# Shaping a minibinder against ribosomal protein uL22

The target is uL22, a protein of the large ribosomal subunit, from the Parcubacteria group. Its binding site is mostly helical, with an adjoining loop, and mixes exposed leucines with polar and charged side chains. All structures and binding effects described here are computed predictions, not measurements.

Target sequence: MEFKAKIMNLRASPRKLKLVADLVRGKKLAEALQQLDASLLALAQPVVKLLRSAEANAKNNHKFGEGVLWVSKIEVGQGPVLKRWRPAARGSAHPIRRPMAHLKLELSDINPKSKTKVATKK

Starting binder, 64 residues: SDEAVRLMRIAYRAMFKILFGPDDDELMRIYEDALDKMEERGLELEFRENLRIHMEVMQEVLNQ

This is the structural model for those sequences.
């Protein structure tokens, strides 16, 4: 059973966000949240928010009451990069160079690190 | 083993240096190389779960 969440157009470097994603991929949700909360990373906050959103969706909308969730999939996509002059409303021009990213994740009630089911499936 | 721990520390150190500091292509290459070596050894999930090494290396980078 999988519970998906996504956020589009985060103001974040996709490369840096991908590193945060790598940190939590395959990890138990509780451990992922603990690790991110302890990390002091600015980019951890959007990932934490999305993880909690997927957890809340699992508990509230799909009645996942008790059980452990794992971060079974987390993917970072490239969003638009704003590398242009933008006229300011007050008459001064200033460049805005802000990479954007898309963040998609799935929580699963199946532990991806066990791998025992892969070895026995034919 | 000592080599598995060394690879994990290398990866976490490069990761946190990128995350806390400026983007750096050499650090990204160091990170990717450590990941490849850990994948060859089947360590990628252990790397992600090693909270002790994560926290230790994160604090080392923050203190520099």
């Amino acid at each position: 059973m999988e519970f998906k969440a996504k956020i589009m157009n985060l103001r974040a470097s996709p490369r840096k966000l991908k590193l945060v994603a790598d940190l939590v991929r395959g990890k138990k949700l509780a451990e992922a949240l603990q690790q991110l909360d302890a990390s002091l990373l600015a980019l951890a906050q959007p990932v934490v928010k999305l993880l909690r959103s997927a957890e809340a969706n699992a508990k509230n909308n799909h009645k996942f009451g008790e059980g452990v969730l794992w971060v079974s999939k987390i993917e970072v996509g490239q969003g638009p990069v704003l590398k242009r002059w933008r006229p300011a409303a007050r008459g001064s021009a200033h460049p805005i160079r802000r990479p954007m990213a898309h963040l998609k994740l799935e929580l699963s009630d199946i532990n991806p690190k066990s791998k025992t089911k892969v070895a026995t499936k034919k | 083993s000592d080599e598995a721990v060394r690879l994990m520390r290398i990866a976490y150190r490069a990761m946190f240096k990128i995350l806390f500091g400026p983007d750096d292509d050499e650090l990204m290459r160091i990170y990717e190389d450590a990941l490849d070596k850990m994948e060859e050894r089947g360590l990628e999930l252990e790397f992600r779960e090693n909270l002790r090494i994560h926290m230790e290396v994160m604090q080392e980078v923050l203190n520099q």

The binder has three helices. The first lays hydrophobic side chains across target Leu19, Val20, Leu23 and Leu41. The second meets target Arg15, Leu19 and Asp22, and the third runs past target Gln35, Ala38 and Ser39. Each candidate is made from, and compared with, the best design so far, called the reference.

## The first loop and the start of the third helix

For D23W, the predicted binding verdict is favorable. Binder Asp23 forms a salt bridge with target Arg15, whereas tryptophan lies against both Arg15 and Lys16. The long side chains of these basic residues suit an aromatic ring, which may outweigh the loss of this salt bridge and another from binder Asp25. The candidate becomes the reference.

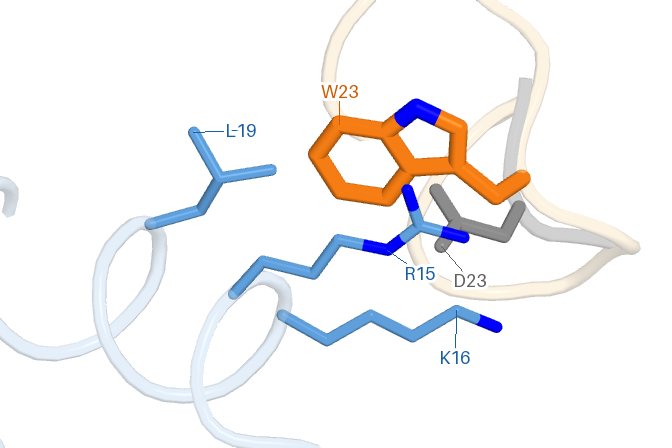
D23W beside target Arg15, Lys16 and Leu19, with the old side chain in gray, the new one in orange and target residues in blue. Dashes in these pictures mark polar contacts in a single prediction; the text goes by what most predictions agree on, which may be fewer bonds.

E46D is predicted to bind far more tightly than the reference. Neither residue at binder position 46 holds a steady contact with the target, but the pose shifts. Binder Tyr12 gains a hydrogen bond to target Gln35, and binder Phe47 meets target Lys27 and Glu31, while binder Phe16 and Arg48 give up contacts. The benefit therefore seems indirect, and the mutation is carried forward.

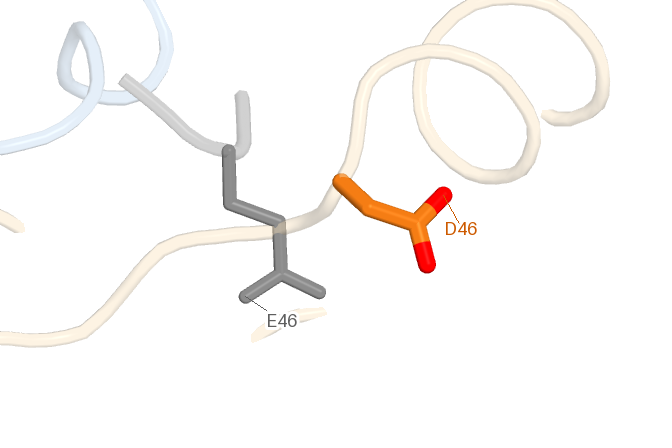
E46D, with the old binder laid onto the new pose and no target residue near enough to be drawn.

## Around target Gln35 and the adjoining loop

The sequence containing F20Y binds with about the same modelled tightness. Tyrosine keeps the phenylalanine's contact with target Leu41 and adds a hydrogen bond to the backbone of target Ser39. That bond may only repay the cost of taking the hydroxyl out of water. The reference keeps Phe20.

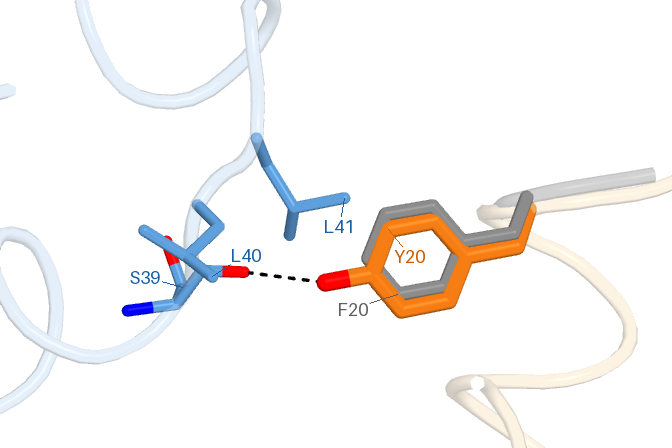
F20Y beside target Ser39, Leu40 and Leu41.

Taking F47N and M58E together, the computed verdict is favorable. Binder Phe47 rests against target Lys27, Glu31 and Gln34; asparagine leaves Lys27, stays against Glu31 and hydrogen-bonds to Gln34. Binder Met58 touches target Ala38, Ser39 and Leu40; glutamate hydrogen-bonds to Ser39 and the Leu40 backbone. Both mutations give polar groups a partner, but neither can be credited separately. Both enter the reference.

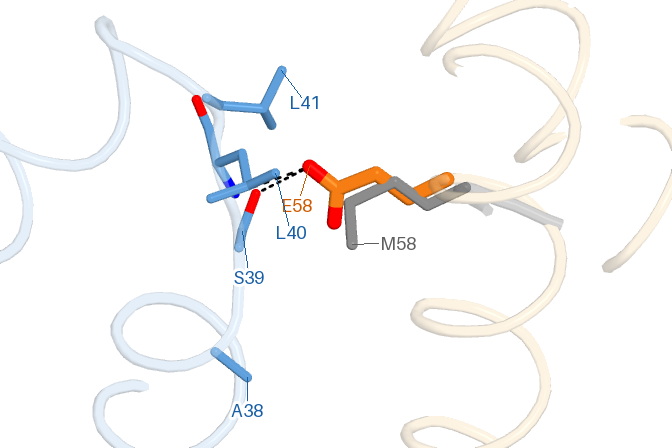
M58E beside target Ala38, Ser39, Leu40 and Leu41.

H54F is probably indistinguishable from the reference in predicted binding. Binder His54 hydrogen-bonds to target Gln35, whereas phenylalanine spreads over target Leu23, Gln35 and Ser39. Broader packing plausibly offsets the missing bond, and the mutation is not retained.

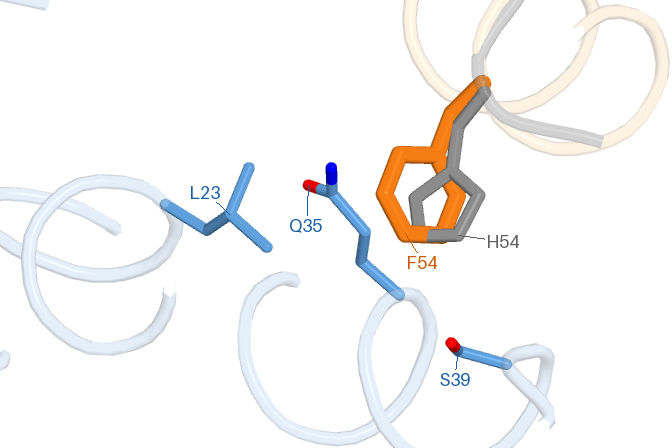
H54F with target Leu23, Gln35 and Ser39.

The candidate carrying L51M is expected to hold the target about as tightly as the reference. Methionine covers target Gln34 and Gln35 just as leucine does, suggesting that either nonpolar side chain is large enough for the space. Binder Leu51 stays.

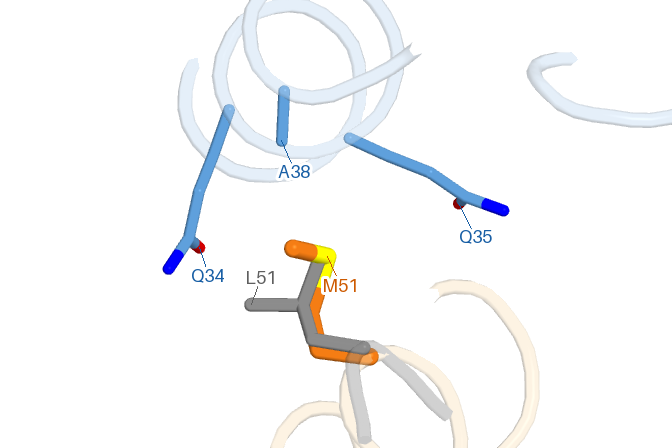
L51M near target Gln34, Gln35 and Ala38.

## The target's leucines and their neighbors

For Y12W, the predicted verdict is strongly unfavorable. Binder Tyr12 sets its ring against target Leu23 and hydrogen-bonds to target Gln35. Tryptophan loses the bond and only grazes the leucine. The bulkier ring apparently cannot reproduce tyrosine's combination of shape and hydroxyl placement, and the candidate is dropped.

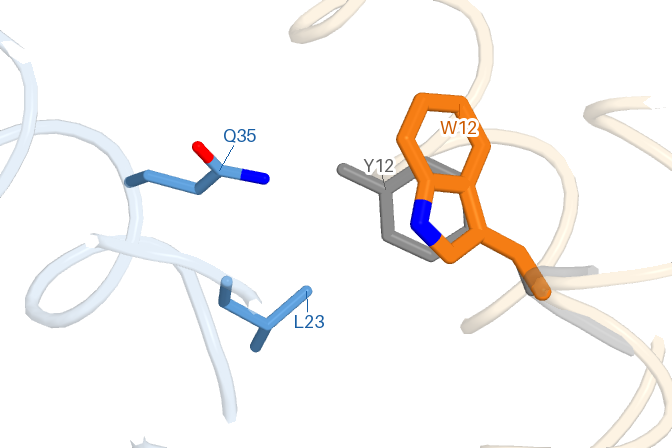
Y12W with target Leu23 and Gln35.

M15T is predicted to be roughly level with the reference. Binder Met15 spans target Leu19 and Leu23, while the shorter threonine scarcely reaches the former. Binder Trp23 also loses touch with target Leu19. The contacts do not explain why these losses cost so little, and methionine is kept.

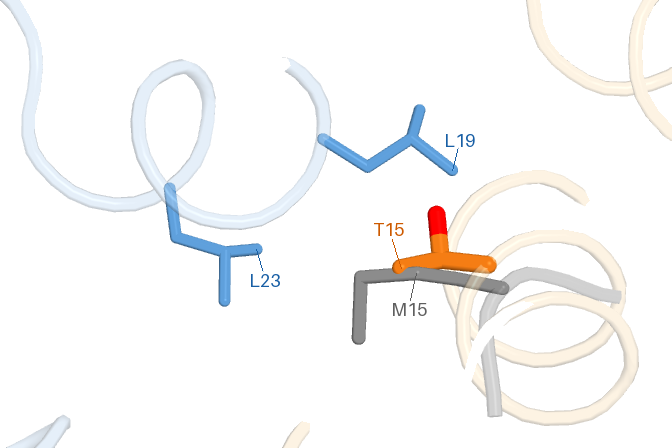
M15T beside target Leu19 and Leu23.

The sequence containing H54M and E58M shows essentially unchanged computed affinity. Binder Met54 lies along target Gln35, Ala38 and Ser39, and binder Met58 along target Ser39 and Leu40, without the hydrogen bonds of histidine and glutamate. Nonpolar contact may substitute for those bonds, although opposing effects of the two mutations could also cancel. Neither is adopted.

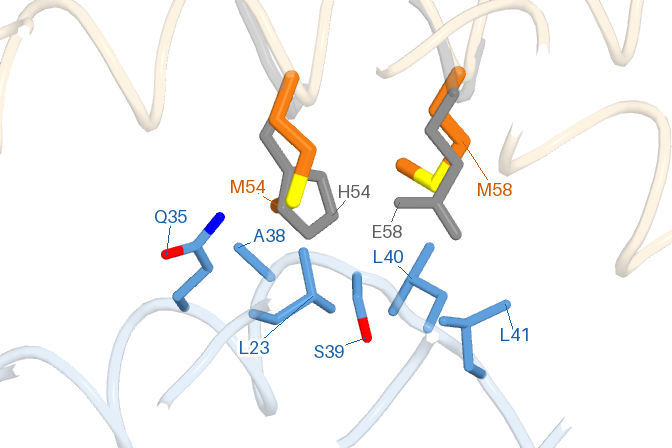
H54M and E58M among target Leu23, Gln35, Ala38, Ser39, Leu40 and Leu41.

With F16W, the modelled binding verdict is markedly unfavorable. Both rings contact target Leu41, and the hydrogen bond from binder Tyr31 to target Asp22 disappears. That bond is also lost with H54F at no evident cost, so the contacts leave this result unexplained. The larger ring may simply fit poorly, and binder Phe16 remains.

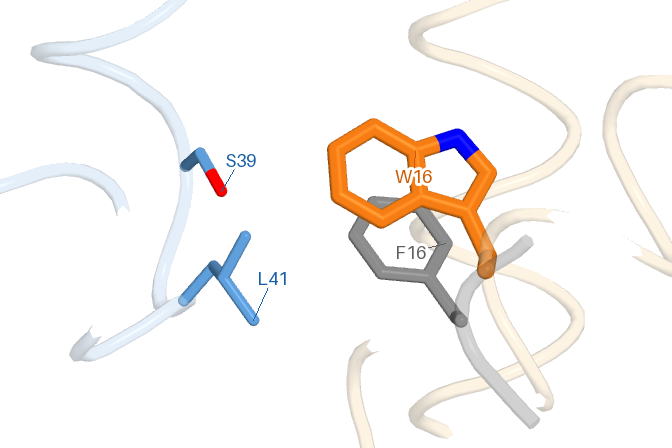
F16W near target Ser39 and Leu41.

Y31Q probably matches the reference in predicted affinity. Binder Tyr31 leans on target Leu19 and hydrogen-bonds to target Asp22, whereas glutamine merely brushes the leucine. The tyrosine's interactions thus appear to contribute little, and the reference is unchanged.

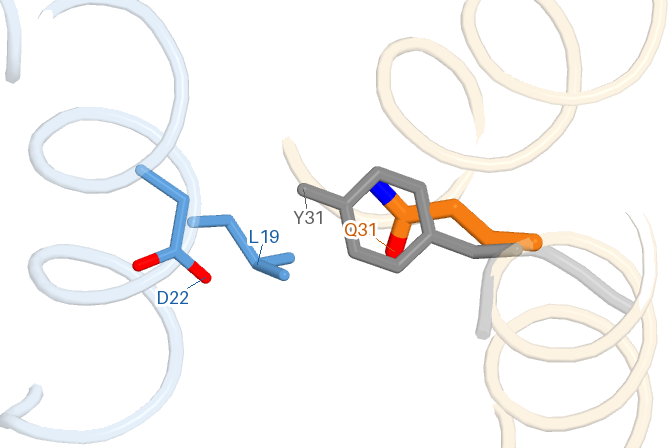
Y31Q with target Leu19 and Asp22.

## The polar flanks of the site

The candidate containing W23D and E58K is predicted to bind far more loosely. Binder Trp23 covers target Arg15, Lys16 and Leu19, while aspartate makes only glancing contacts in that region. Binder Lys58 trades glutamate's hydrogen bonds to target Ser39 and Leu40 for one to the backbone of target Ala38. Undoing the earlier tryptophan gain probably contributes, but the lysine's share cannot be separated. Both mutations are discarded.

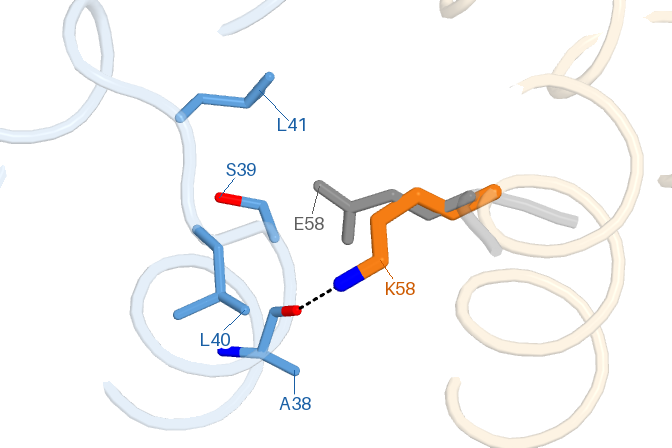
E58K beside target Ala38, Ser39, Leu40 and Leu41.

For L51T, the computed verdict is strongly unfavorable. Leucine sits against target Gln34 and Gln35, but threonine hardly reaches Gln35. Hydrogen bonds from binder Asn47 and Asn50 to these glutamines also vanish, although Asn47 gains one to target Glu31. Since methionine is tolerated, position 51 seems to need nonpolar bulk, perhaps partly to support the neighboring bonds. Leucine is retained.

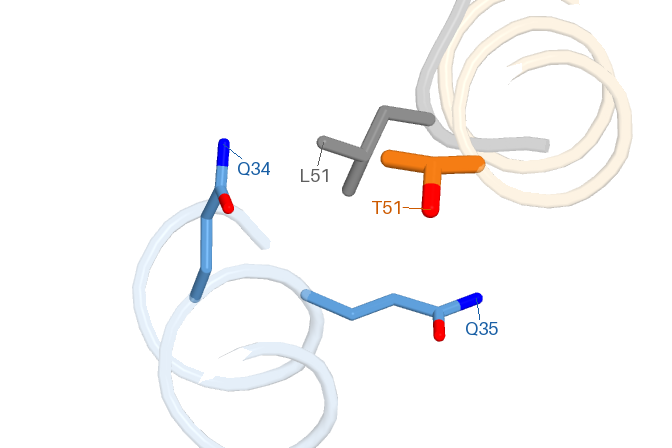
L51T with target Gln34 and Gln35.

## The second helix and the target's loop

M28I is expected to bind much like the reference. Methionine and isoleucine both touch target Leu19, though binder Trp23 loses its contact with that residue. The position seems to accept a branched hydrophobic side chain without benefit, so binder Met28 stays.

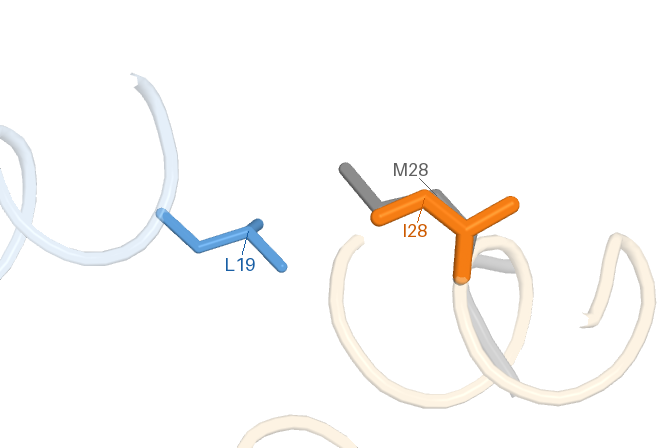
M28I beside target Leu19.

The sequence containing Y31R and E58D has a much weaker predicted affinity. Binder Arg31 keeps the contact with target Leu19 and replaces the hydrogen bond to target Asp22 with a salt bridge. Binder Asp58 still bonds to the backbone of target Leu40 but loses target Ser39. The shorter acid may lack reach, or arginine may be costly to desolvate; the pair does not distinguish these explanations and is set aside.

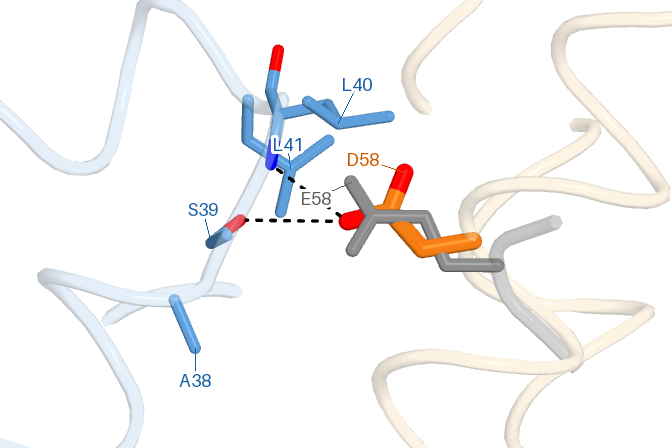
E58D near target Ala38, Ser39, Leu40 and Leu41.

For Y31V, the predicted binding verdict is neutral. Valine gives up tyrosine's contacts with target Leu19 and Asp22 and makes no lasting ones of its own. As with glutamine, this suggests that those contacts are dispensable. The reference keeps Tyr31.

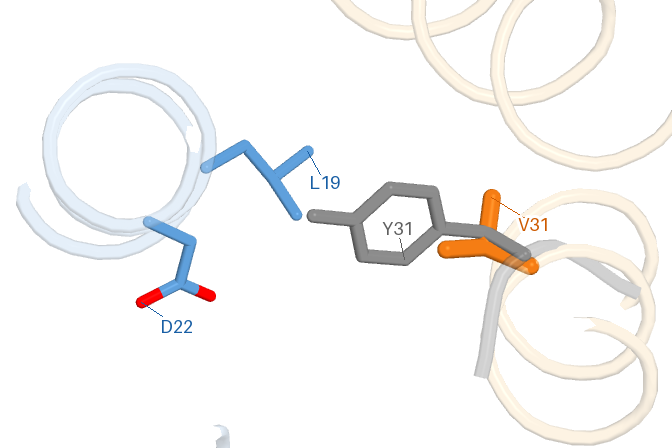
Y31V with target Leu19 and Asp22.

## The interface as a whole

The best design carries D23W, E46D, F47N and M58E. It is predicted to bind far better than the starting binder, and its interface is modelled with confidence.

Final sequence: SDEAVRLMRIAYRAMFKILFGPWDDELMRIYEDALDKMEERGLELDNRENLRIHMEVEQEVLNQ

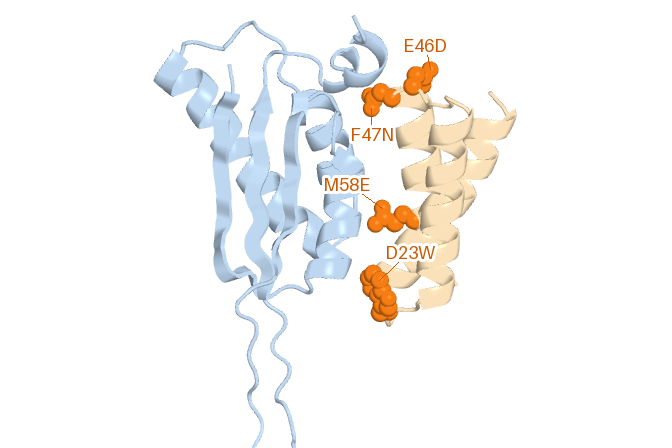
The final complex, with the target in pale blue, the binder in pale orange and the side chains that differ from the start as orange spheres.

The predictions favor a binder that covers the target's exposed leucines and offers hydrogen bonds to the polar groups beside them. The clearest preferences are tyrosine at binder position 12, serving target Leu23 and Gln35; phenylalanine at 16, against target Leu41; and leucine or methionine at 51, over target Gln34 and Gln35. Tryptophan at 23 is preferred to aspartate beside target Arg15 and Lys16, and aspartate at 46 helps greatly, apparently through the pose. Binder Asn47 and Glu58 are favored as a pair, although methionines at both 54 and 58 do about as well.

Binder positions 15, 20, 28 and 54 tolerate the single mutations tried, as does 31 with glutamine or valine. The predictions argue against tryptophan at 12 or 16, threonine at 51, and the combinations W23D with E58K and Y31R with E58D.